Side-chain replacements in an antibody Fv modelled against ribosomal protein uL22

Target, large ribosomal subunit protein uL22: METKAKLKYARISPRKVRRVTDVIKGKKAGDAMINLEFLPHRGSKIVAKILKSAMANAEQKKVADPESMKVSGVFVDQGPTMKRMKPRAMGRADTIRKRSSHITVILEE

Starting Fv: VH: QVQLQHSGGGLEQPGGSLRISCAASGFTFGFLTESWVRQAPGKGLQWVSTIRDYSDTPHYADSVRGRFTVSRDTSKNMVYLQMNSLRVEDTALYYCVKKILDIEFWGQGTLVTVSS VL: DIQMTQSPATLSVSPGETVTLSCRASQSVRNYFAWYRHKAGQAPMILVSGKSGRASGAPARFSGSGYGTEFTLTITSLQSEDFAVYYCLQYDEYPYTFGQGTKVEVK

In silico complex, binder last:
Amino acid sequence: METKAKLKYARISPRKVRRVTDVIKGKKAGDAMINLEFLPHRGSKIVAKILKSAMANAEQKKVADPESMKVSGVFVDQGPTMKRMKPRAMGRADTIRKRSSHITVILEE
Amino acid sequence: QVQLQHSGGGLEQPGGSLRISCAASGFTFGFLTESWVRQAPGKGLQWVSTIRDYSDTPHYADSVRGRFTVSRDTSKNMVYLQMNSLRVEDTALYYCVKKILDIEFWGQGTLVTVSS
Amino acid sequence: DIQMTQSPATLSVSPGETVTLSCRASQSVRNYFAWYRHKAGQAPMILVSGKSGRASGAPARFSGSGYGTEFTLTITSLQSEDFAVYYCLQYDEYPYTFGQGTKVEVK
């Protein structure tokens, strides 16, 4: 049994998310949740929400103990980069790039 | 040291309602799984219900589905069992069971008696 | 529903003996099983599970094995606190179901 959850357009760069993904790949989903709670990164909160969604999806598919499933895959793809113009004095504007990520968490029995 | 404290319980008539609860102390994390297990006099253990931290969908034994509602208040580390339309066969010692990782904590149970 | 059938129903033994308790599931529950000891006047205690082996806090004299439909709990060198009722549980699918129990009593 395999279940997954994906969050598109997460307002976080792929680099910041990938710092978190290595911590949880290969672990039991329950252990991964606890590890994410201790990580002091904004990315860990985002990944924790996705992991909860994957476990909830497993429960809907009648998996009786989603916490024992293995995190078999965590994929981070680059999402759209949004350009923002920050007004500056004297008619100049800076381009600010707001990077995004598409994050997939896969659980497997 | 984690301790689970039961409250509620007591005597009720068939058709009545009762709410039992269970609080955890000595623990700084939320539990991923919270369950109720009961034991009727002279009988074995029976699973009653489960609710999980990552899901709002509770699960129930067929004998209580539609009559019992499990809920929790994570800010108080509490789990509740609202028991409606009570029947004599609901008479049992009710244990709360709280799980994180592969560690289970059991309360000492609260007695619910349903009789005319 | 998955029926869990324990055997024997009652076991009369002396302290220090080694015993094996059995549990059979009516269909495969893979390794989604657990064993519990229930001493009178106390809450049940988990001893072993298929996913994690011997539970934290459970004495080393307890070991469990099995996959699919047949499961065992072995207790080496029975202690006084081991005279109790033992339950197996499947948690592979809802509803979760316990076996009917095995009472281990002093001979």

The site comprised helical residues from Gly30 to Glu37, Lys52 to Glu59 and Pro66 to Ser68, with Ala64, Asp65 and Glu109 in loops. Binder residues are marked heavy or light and numbered sequentially along each chain; unmarked residues belong to the target. All structures and outcomes were computed, and none was measured.

The first candidate, heavy Arg52→His/light Tyr96→Val, had far lower predicted affinity than the starting design. In CDR-H2, heavy Arg52 had formed salt bridges with Glu59 and Glu67, and both it and light Tyr96 had hydrogen-bonded to the Ala64 backbone. The candidate could not be placed reliably, and the effects of the two replacements could not be separated.

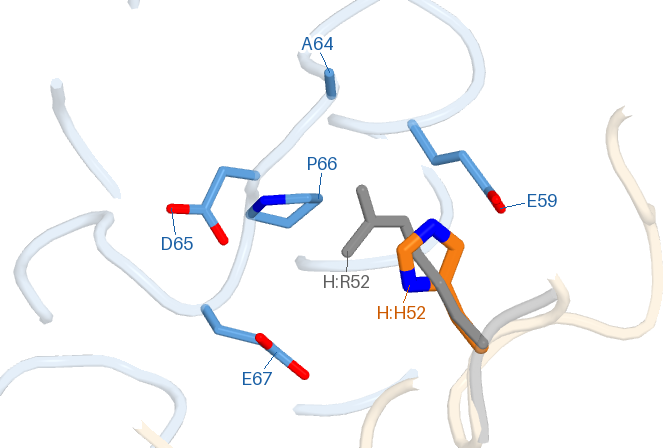
Heavy Arg52→His near Glu59, Ala64 and Glu67, with the old side chain gray, the new one orange and target residues blue. In every panel, a dashed line is a polar contact in that particular model; the description keeps to bonds found in a majority of the models.

Heavy Arg52→Asn alone lowered predicted affinity. Asparagine hydrogen-bonded to Glu59 but lost the salt bridges and the backbone bond, and heavy Tyr54 lost its hydrogen bond to Glu67. This acidic patch appeared to suit a long, positive side chain better than a short, neutral one.

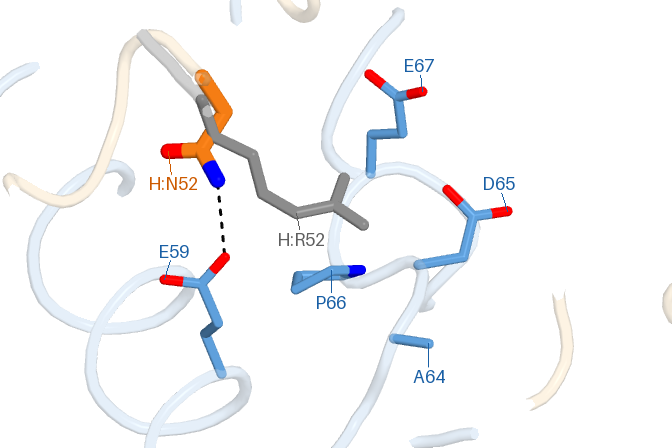
Heavy Arg52→Asn near Glu59, Ala64 and Glu67.

Predicted affinity also fell with heavy Leu32→Met/light Tyr32→Glu. The CDR-H1 methionine kept the leucine's contacts with Gly30 and Glu67 and added Met33 and Ile34. In CDR-L1, however, a tyrosine that had rested against Asp65 and hydrogen-bonded to Glu109 gave way to a negative charge beside Asp65. Repulsion may have outweighed the extra packing.

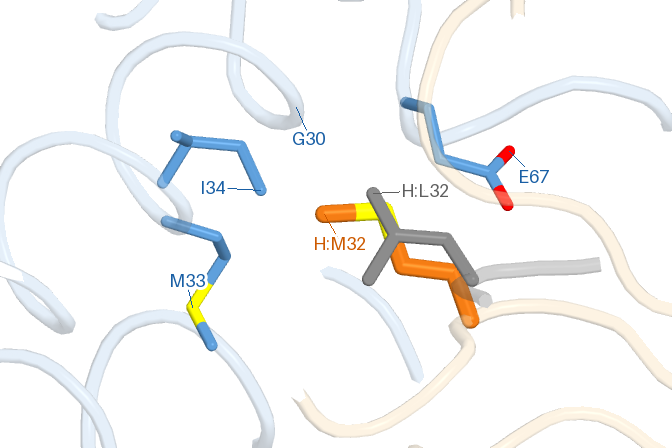
Heavy Leu32→Met near Gly30, Met33, Ile34 and Glu67.

With heavy Tyr54→Met, predicted affinity was far lower. This CDR-H2 tyrosine had lain against Lys52, Met55, Pro66 and Glu67, hydrogen-bonding to the last. No dependable binding geometry emerged with methionine, suggesting that a flexible hydrophobic chain could not stand in for the ring and its hydroxyl.

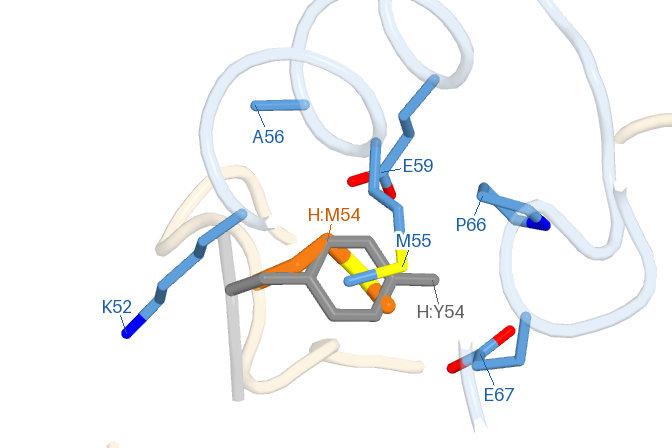
Heavy Tyr54→Met near Lys52, Met55, Pro66 and Glu67.

Heavy Tyr54→Phe gave lower predicted affinity, though the drop was smaller than with methionine. The ring retained its packing and also met Glu59, but could no longer hydrogen-bond to Glu67. Together, these candidates suggested that ring and hydroxyl each contributed.

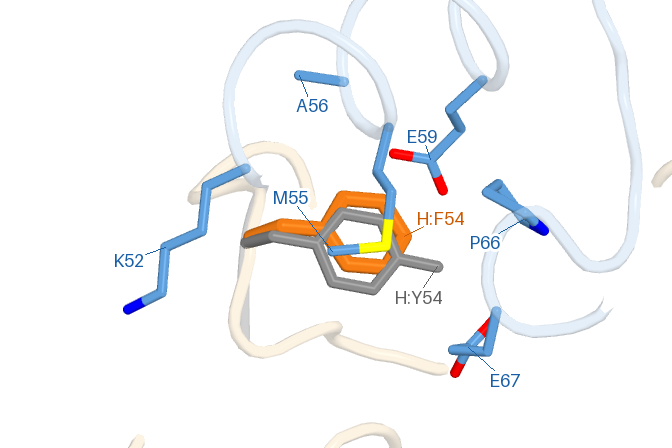
Heavy Tyr54→Phe near Lys52, Met55, Glu59, Pro66 and Glu67.

Heavy His59→Lys raised predicted affinity and became the best design so far. The CDR-H2 histidine had touched and hydrogen-bonded to Glu59, whereas lysine made no lasting contact. Heavy Phe31 gained packing against Ile34, while heavy Ile100 largely withdrew from it and heavy Phe29 left Phe38. These contacts did not explain the gain, although added positive charge near an acidic surface may have helped.

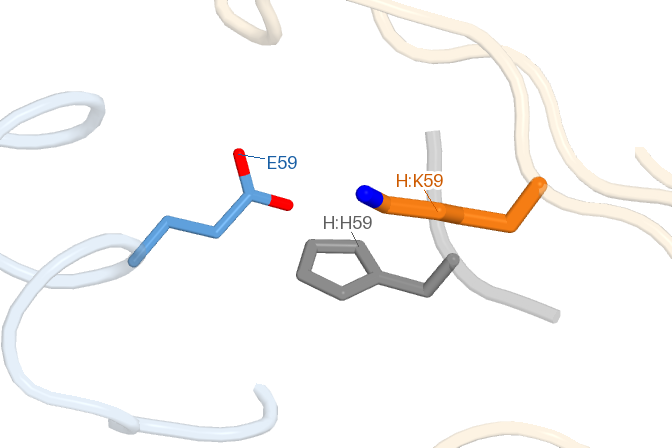
Heavy His59→Lys near Glu59.

On that background, heavy Ile100→Arg/heavy Leu101→Lys/light Tyr91→Phe reduced predicted affinity. In CDR-H3, arginine packed against Ile34, which isoleucine had only grazed, and formed a salt bridge with Glu37. Lysine kept the leucine's contact with Asp31 and added Ile34. The CDR-L3 phenylalanine sat closer against Asp65, but heavy Phe31 lost Ile34. The mostly added contacts left the decline unexplained.

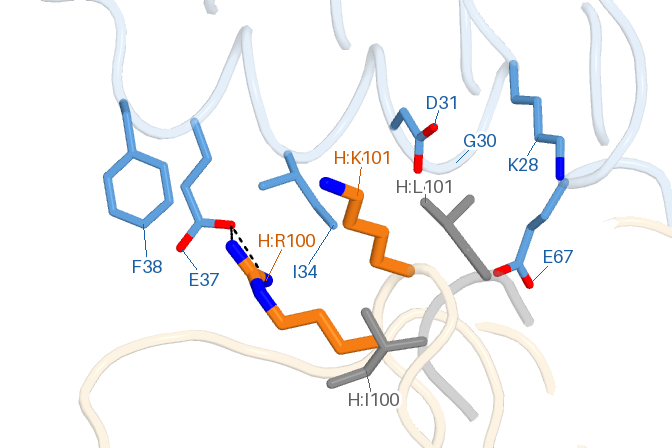
Heavy Ile100→Arg/heavy Leu101→Lys near Asp31, Ile34 and Glu37.

Heavy Ser55→Thr/light Tyr91→Phe likewise had lower predicted affinity. Threonine preserved the serine's hydrogen bond to Glu59 and added packing against Ala56 and Glu59, while phenylalanine again met Asp65. Despite some gains elsewhere, heavy Phe31 lost Ile34 and heavy Leu32 lost Met33. The light-chain replacement was shared with the preceding candidate, but neither isolated its effect.

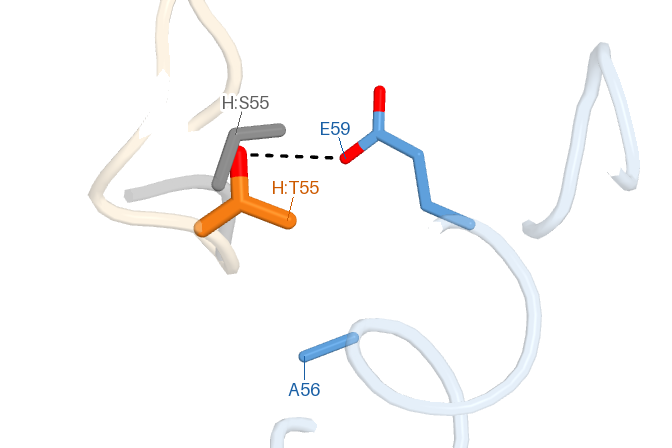
Heavy Ser55→Thr near Ala56 and Glu59.

For light Arg30→Leu/light Tyr91→Leu, predicted affinity was lower. The CDR-L1 arginine had hydrogen-bonded to the Lys62 backbone, which a leucine side chain cannot do, and its replacement made no stable contact. Light Leu91 only brushed Ala64, where tyrosine had brushed both Ala64 and Asp65. Either loss could have contributed.

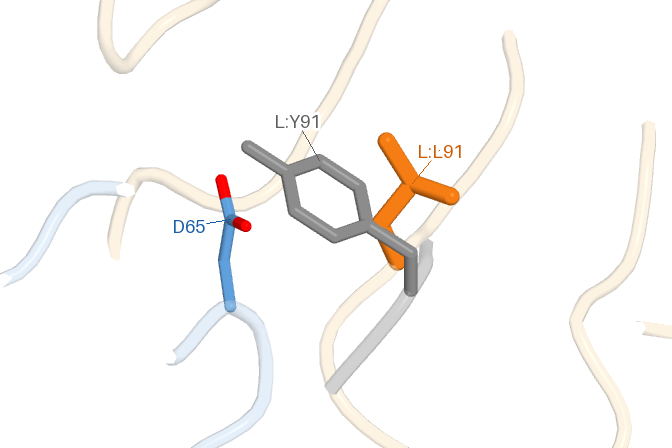
Light Tyr91→Leu near Asp65.

Heavy Tyr54→Arg/heavy Asp102→Gly/light Tyr91→Trp lowered predicted affinity sharply, and the complex could not be modelled with confidence. The replacements removed the tyrosine that lay against Lys52, Met55 and Pro66, eliminated a CDR-H3 salt bridge to Lys28 and enlarged a peripheral ring. Given the earlier single replacements, loss of heavy Tyr54 was a likely contributor.

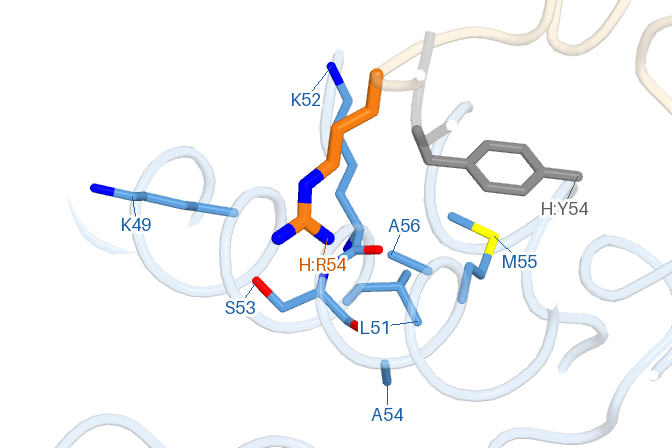
Heavy Tyr54→Arg, overlaid on the earlier design's pose, near Lys52, Met55 and Ala56.

Predicted affinity was higher with heavy Asp53→Tyr/heavy Ile100→Arg, which became the best design so far. The CDR-H2 aspartate's salt bridge to Lys52 was exchanged for tyrosine packing against Met55 and Glu67, with a hydrogen bond to Glu67. Arginine again paired with Glu37. The Fv shifted, moving heavy Phe31 from Ile34 to Lys52 and drawing heavy Leu32 away from Met33 and Glu67. The new ring plausibly suited this mixed hydrophobic and acidic surface, but neither replacement was tested alone.

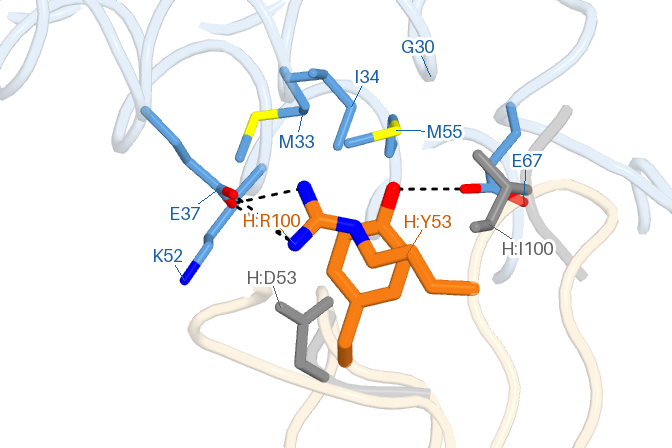
Heavy Asp53→Tyr/heavy Ile100→Arg near Ile34, Glu37, Lys52, Met55 and Glu67.

Heavy Phe31→Leu/heavy Thr33→Ile/light Asp92→Tyr raised predicted affinity further and was carried forward. Where the CDR-H1 phenylalanine had touched Lys52, leucine settled against Met33, Ile34 and Glu37. Heavy Ile33 grazed Glu67, where threonine had made no consistent contact, and light Tyr92 only skimmed Ala64, as aspartate had. Heavy Tyr54 gained a hydrogen bond to Glu59, while heavy Arg52 lost its bond to the Ala64 backbone. The leucine's hydrophobic fit was a plausible, unisolated source of the gain.

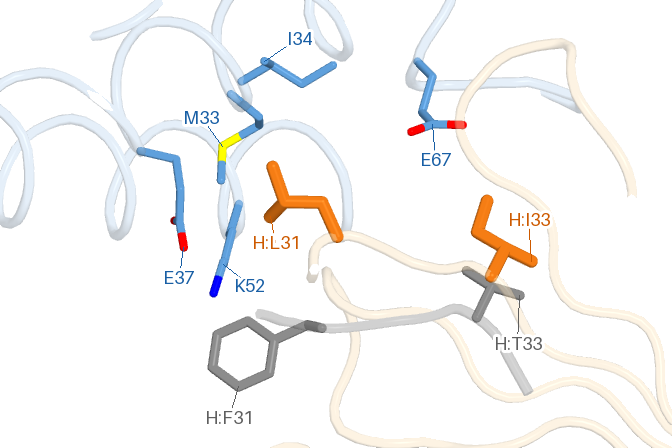
Heavy Phe31→Leu/heavy Thr33→Ile near Met33, Ile34, Glu37, Lys52 and Glu67.

Light Tyr92→Ile left predicted affinity essentially unchanged, and tyrosine was retained. Both side chains made only marginal contact with Ala64, so this CDR-L3 position did not appear to need an aromatic ring.

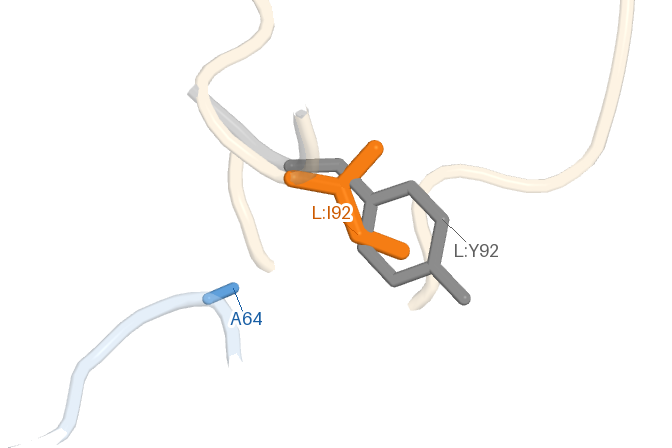
Light Tyr92→Ile near Ala64.

Heavy Leu31→Phe/light Lys51→Leu had lower predicted affinity than the best design so far. The restored phenylalanine did not hold the contacts with Met33, Ile34 and Glu37, and heavy Tyr54 lost its hydrogen bond to Glu59. The CDR-L2 leucine packed more closely against Asp65 and Ser68 than lysine had, but removed a positive charge near the aspartate. The result was consistent with a preference for heavy Leu31, without establishing it.

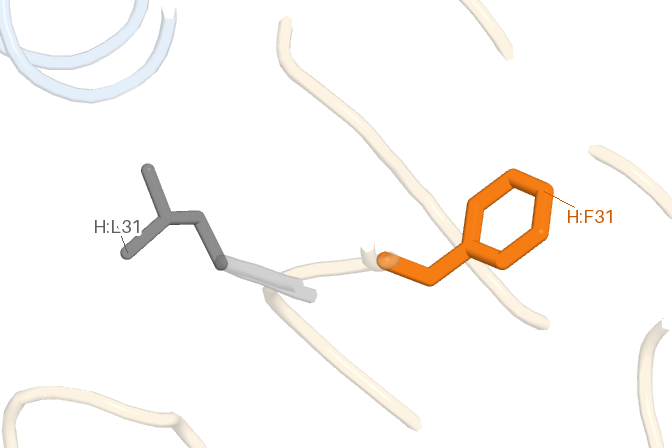
Heavy Leu31→Phe, with the earlier binder overlaid on the new pose and no target residue near enough to be drawn.

Predicted affinity fell steeply with heavy Ile33→Lys/heavy Tyr53→Phe/light Tyr94→Gly. Lysine formed salt bridges with Asp65 and Glu67, where isoleucine had only grazed Glu67. Phenylalanine kept the packing against Met33, Met55 and Glu67 but lost the hydrogen bond to Glu67, and glycine gave up a faint contact with Glu59. The missing hydroxyl or the cost of burying a charge may have mattered, but the contacts did not account for so large a decline.

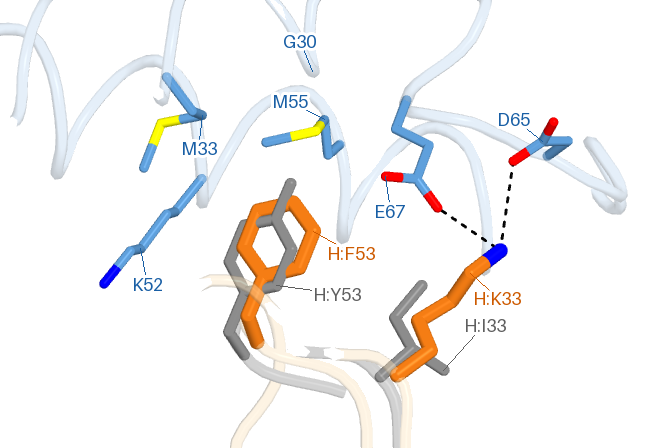
Heavy Ile33→Lys/heavy Tyr53→Phe near Met33, Met55, Asp65 and Glu67.

Heavy Ile33→Gln/heavy Tyr54→Val gave much lower predicted affinity. Glutamine lost the isoleucine's slight contact with Glu67. Valine touched only Met55, giving up the tyrosine's packing against Lys52, Glu59 and Pro66 and its hydrogen bond to Glu59. The Fv shifted, pulling heavy Leu31 off Met33 and Ile34 and heavy Tyr53 off Met55. Valine was probably too small and nonpolar to fill the tyrosine's role, although glutamine may also have contributed.

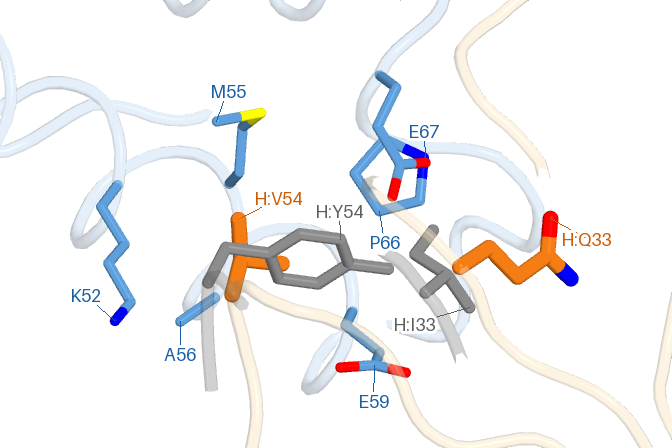
Heavy Ile33→Gln/heavy Tyr54→Val near Lys52, Met55, Glu59, Pro66 and Glu67.

The best design overall carried heavy Phe31→Leu/heavy Thr33→Ile/heavy Asp53→Tyr/heavy His59→Lys/heavy Ile100→Arg/light Asp92→Tyr. Its predicted affinity was far higher than that of the starting design, and its interface was modelled with confidence.

Final Fv: VH: QVQLQHSGGGLEQPGGSLRISCAASGFTFGLLIESWVRQAPGKGLQWVSTIRYYSDTPKYADSVRGRFTVSRDTSKNMVYLQMNSLRVEDTALYYCVKKRLDIEFWGQGTLVTVSS VL: DIQMTQSPATLSVSPGETVTLSCRASQSVRNYFAWYRHKAGQAPMILVSGKSGRASGAPARFSGSGYGTEFTLTITSLQSEDFAVYYCLQYYEYPYTFGQGTKVEVK

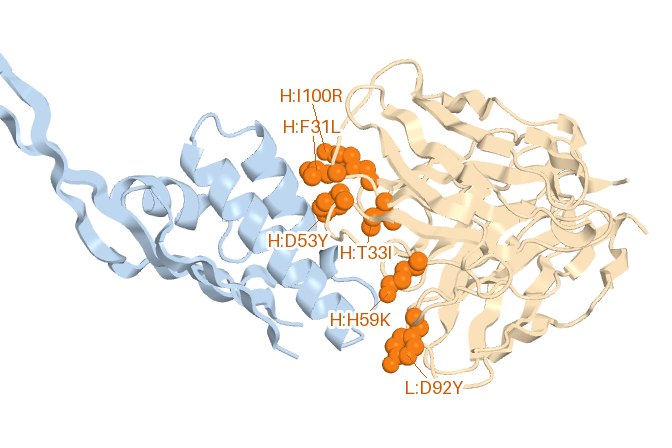
The final complex, with the target pale blue, the binder pale orange and side chains that differ from the start as orange spheres.

The predictions favored an interface centered on CDR-H2, with aromatic packing across Met55 and polar partners for the flanking glutamates. Heavy Tyr54 covered Lys52, Met55 and Pro66 and hydrogen-bonded to Glu59, while heavy Arg52 supplied a positive charge to Glu59; single replacements supported both choices. Heavy Tyr53, supported only in combination, covered Met33 and Met55 and hydrogen-bonded to Glu67. Around Ile34, the favored design presented aliphatic surface from heavy Leu31, heavy Leu101 and heavy Arg100, whose salt bridge to Glu37 was absent from the final model. At the edge, light Arg30 paired with Glu109 and light Tyr32 lay against Ala64 and Asp65. Lysine was preferred to histidine at heavy position 59, despite lacking a direct contact.

The predictions argued against replacing heavy Tyr54 or shortening heavy Arg52. Less certainly, because the replacements were combined, they disfavored a negative charge beside Asp65, lysine or glutamine at heavy position 33, and loss of heavy Leu31 or light Tyr91. Added contacts, even salt bridges, were not by themselves a reliable sign of higher predicted affinity.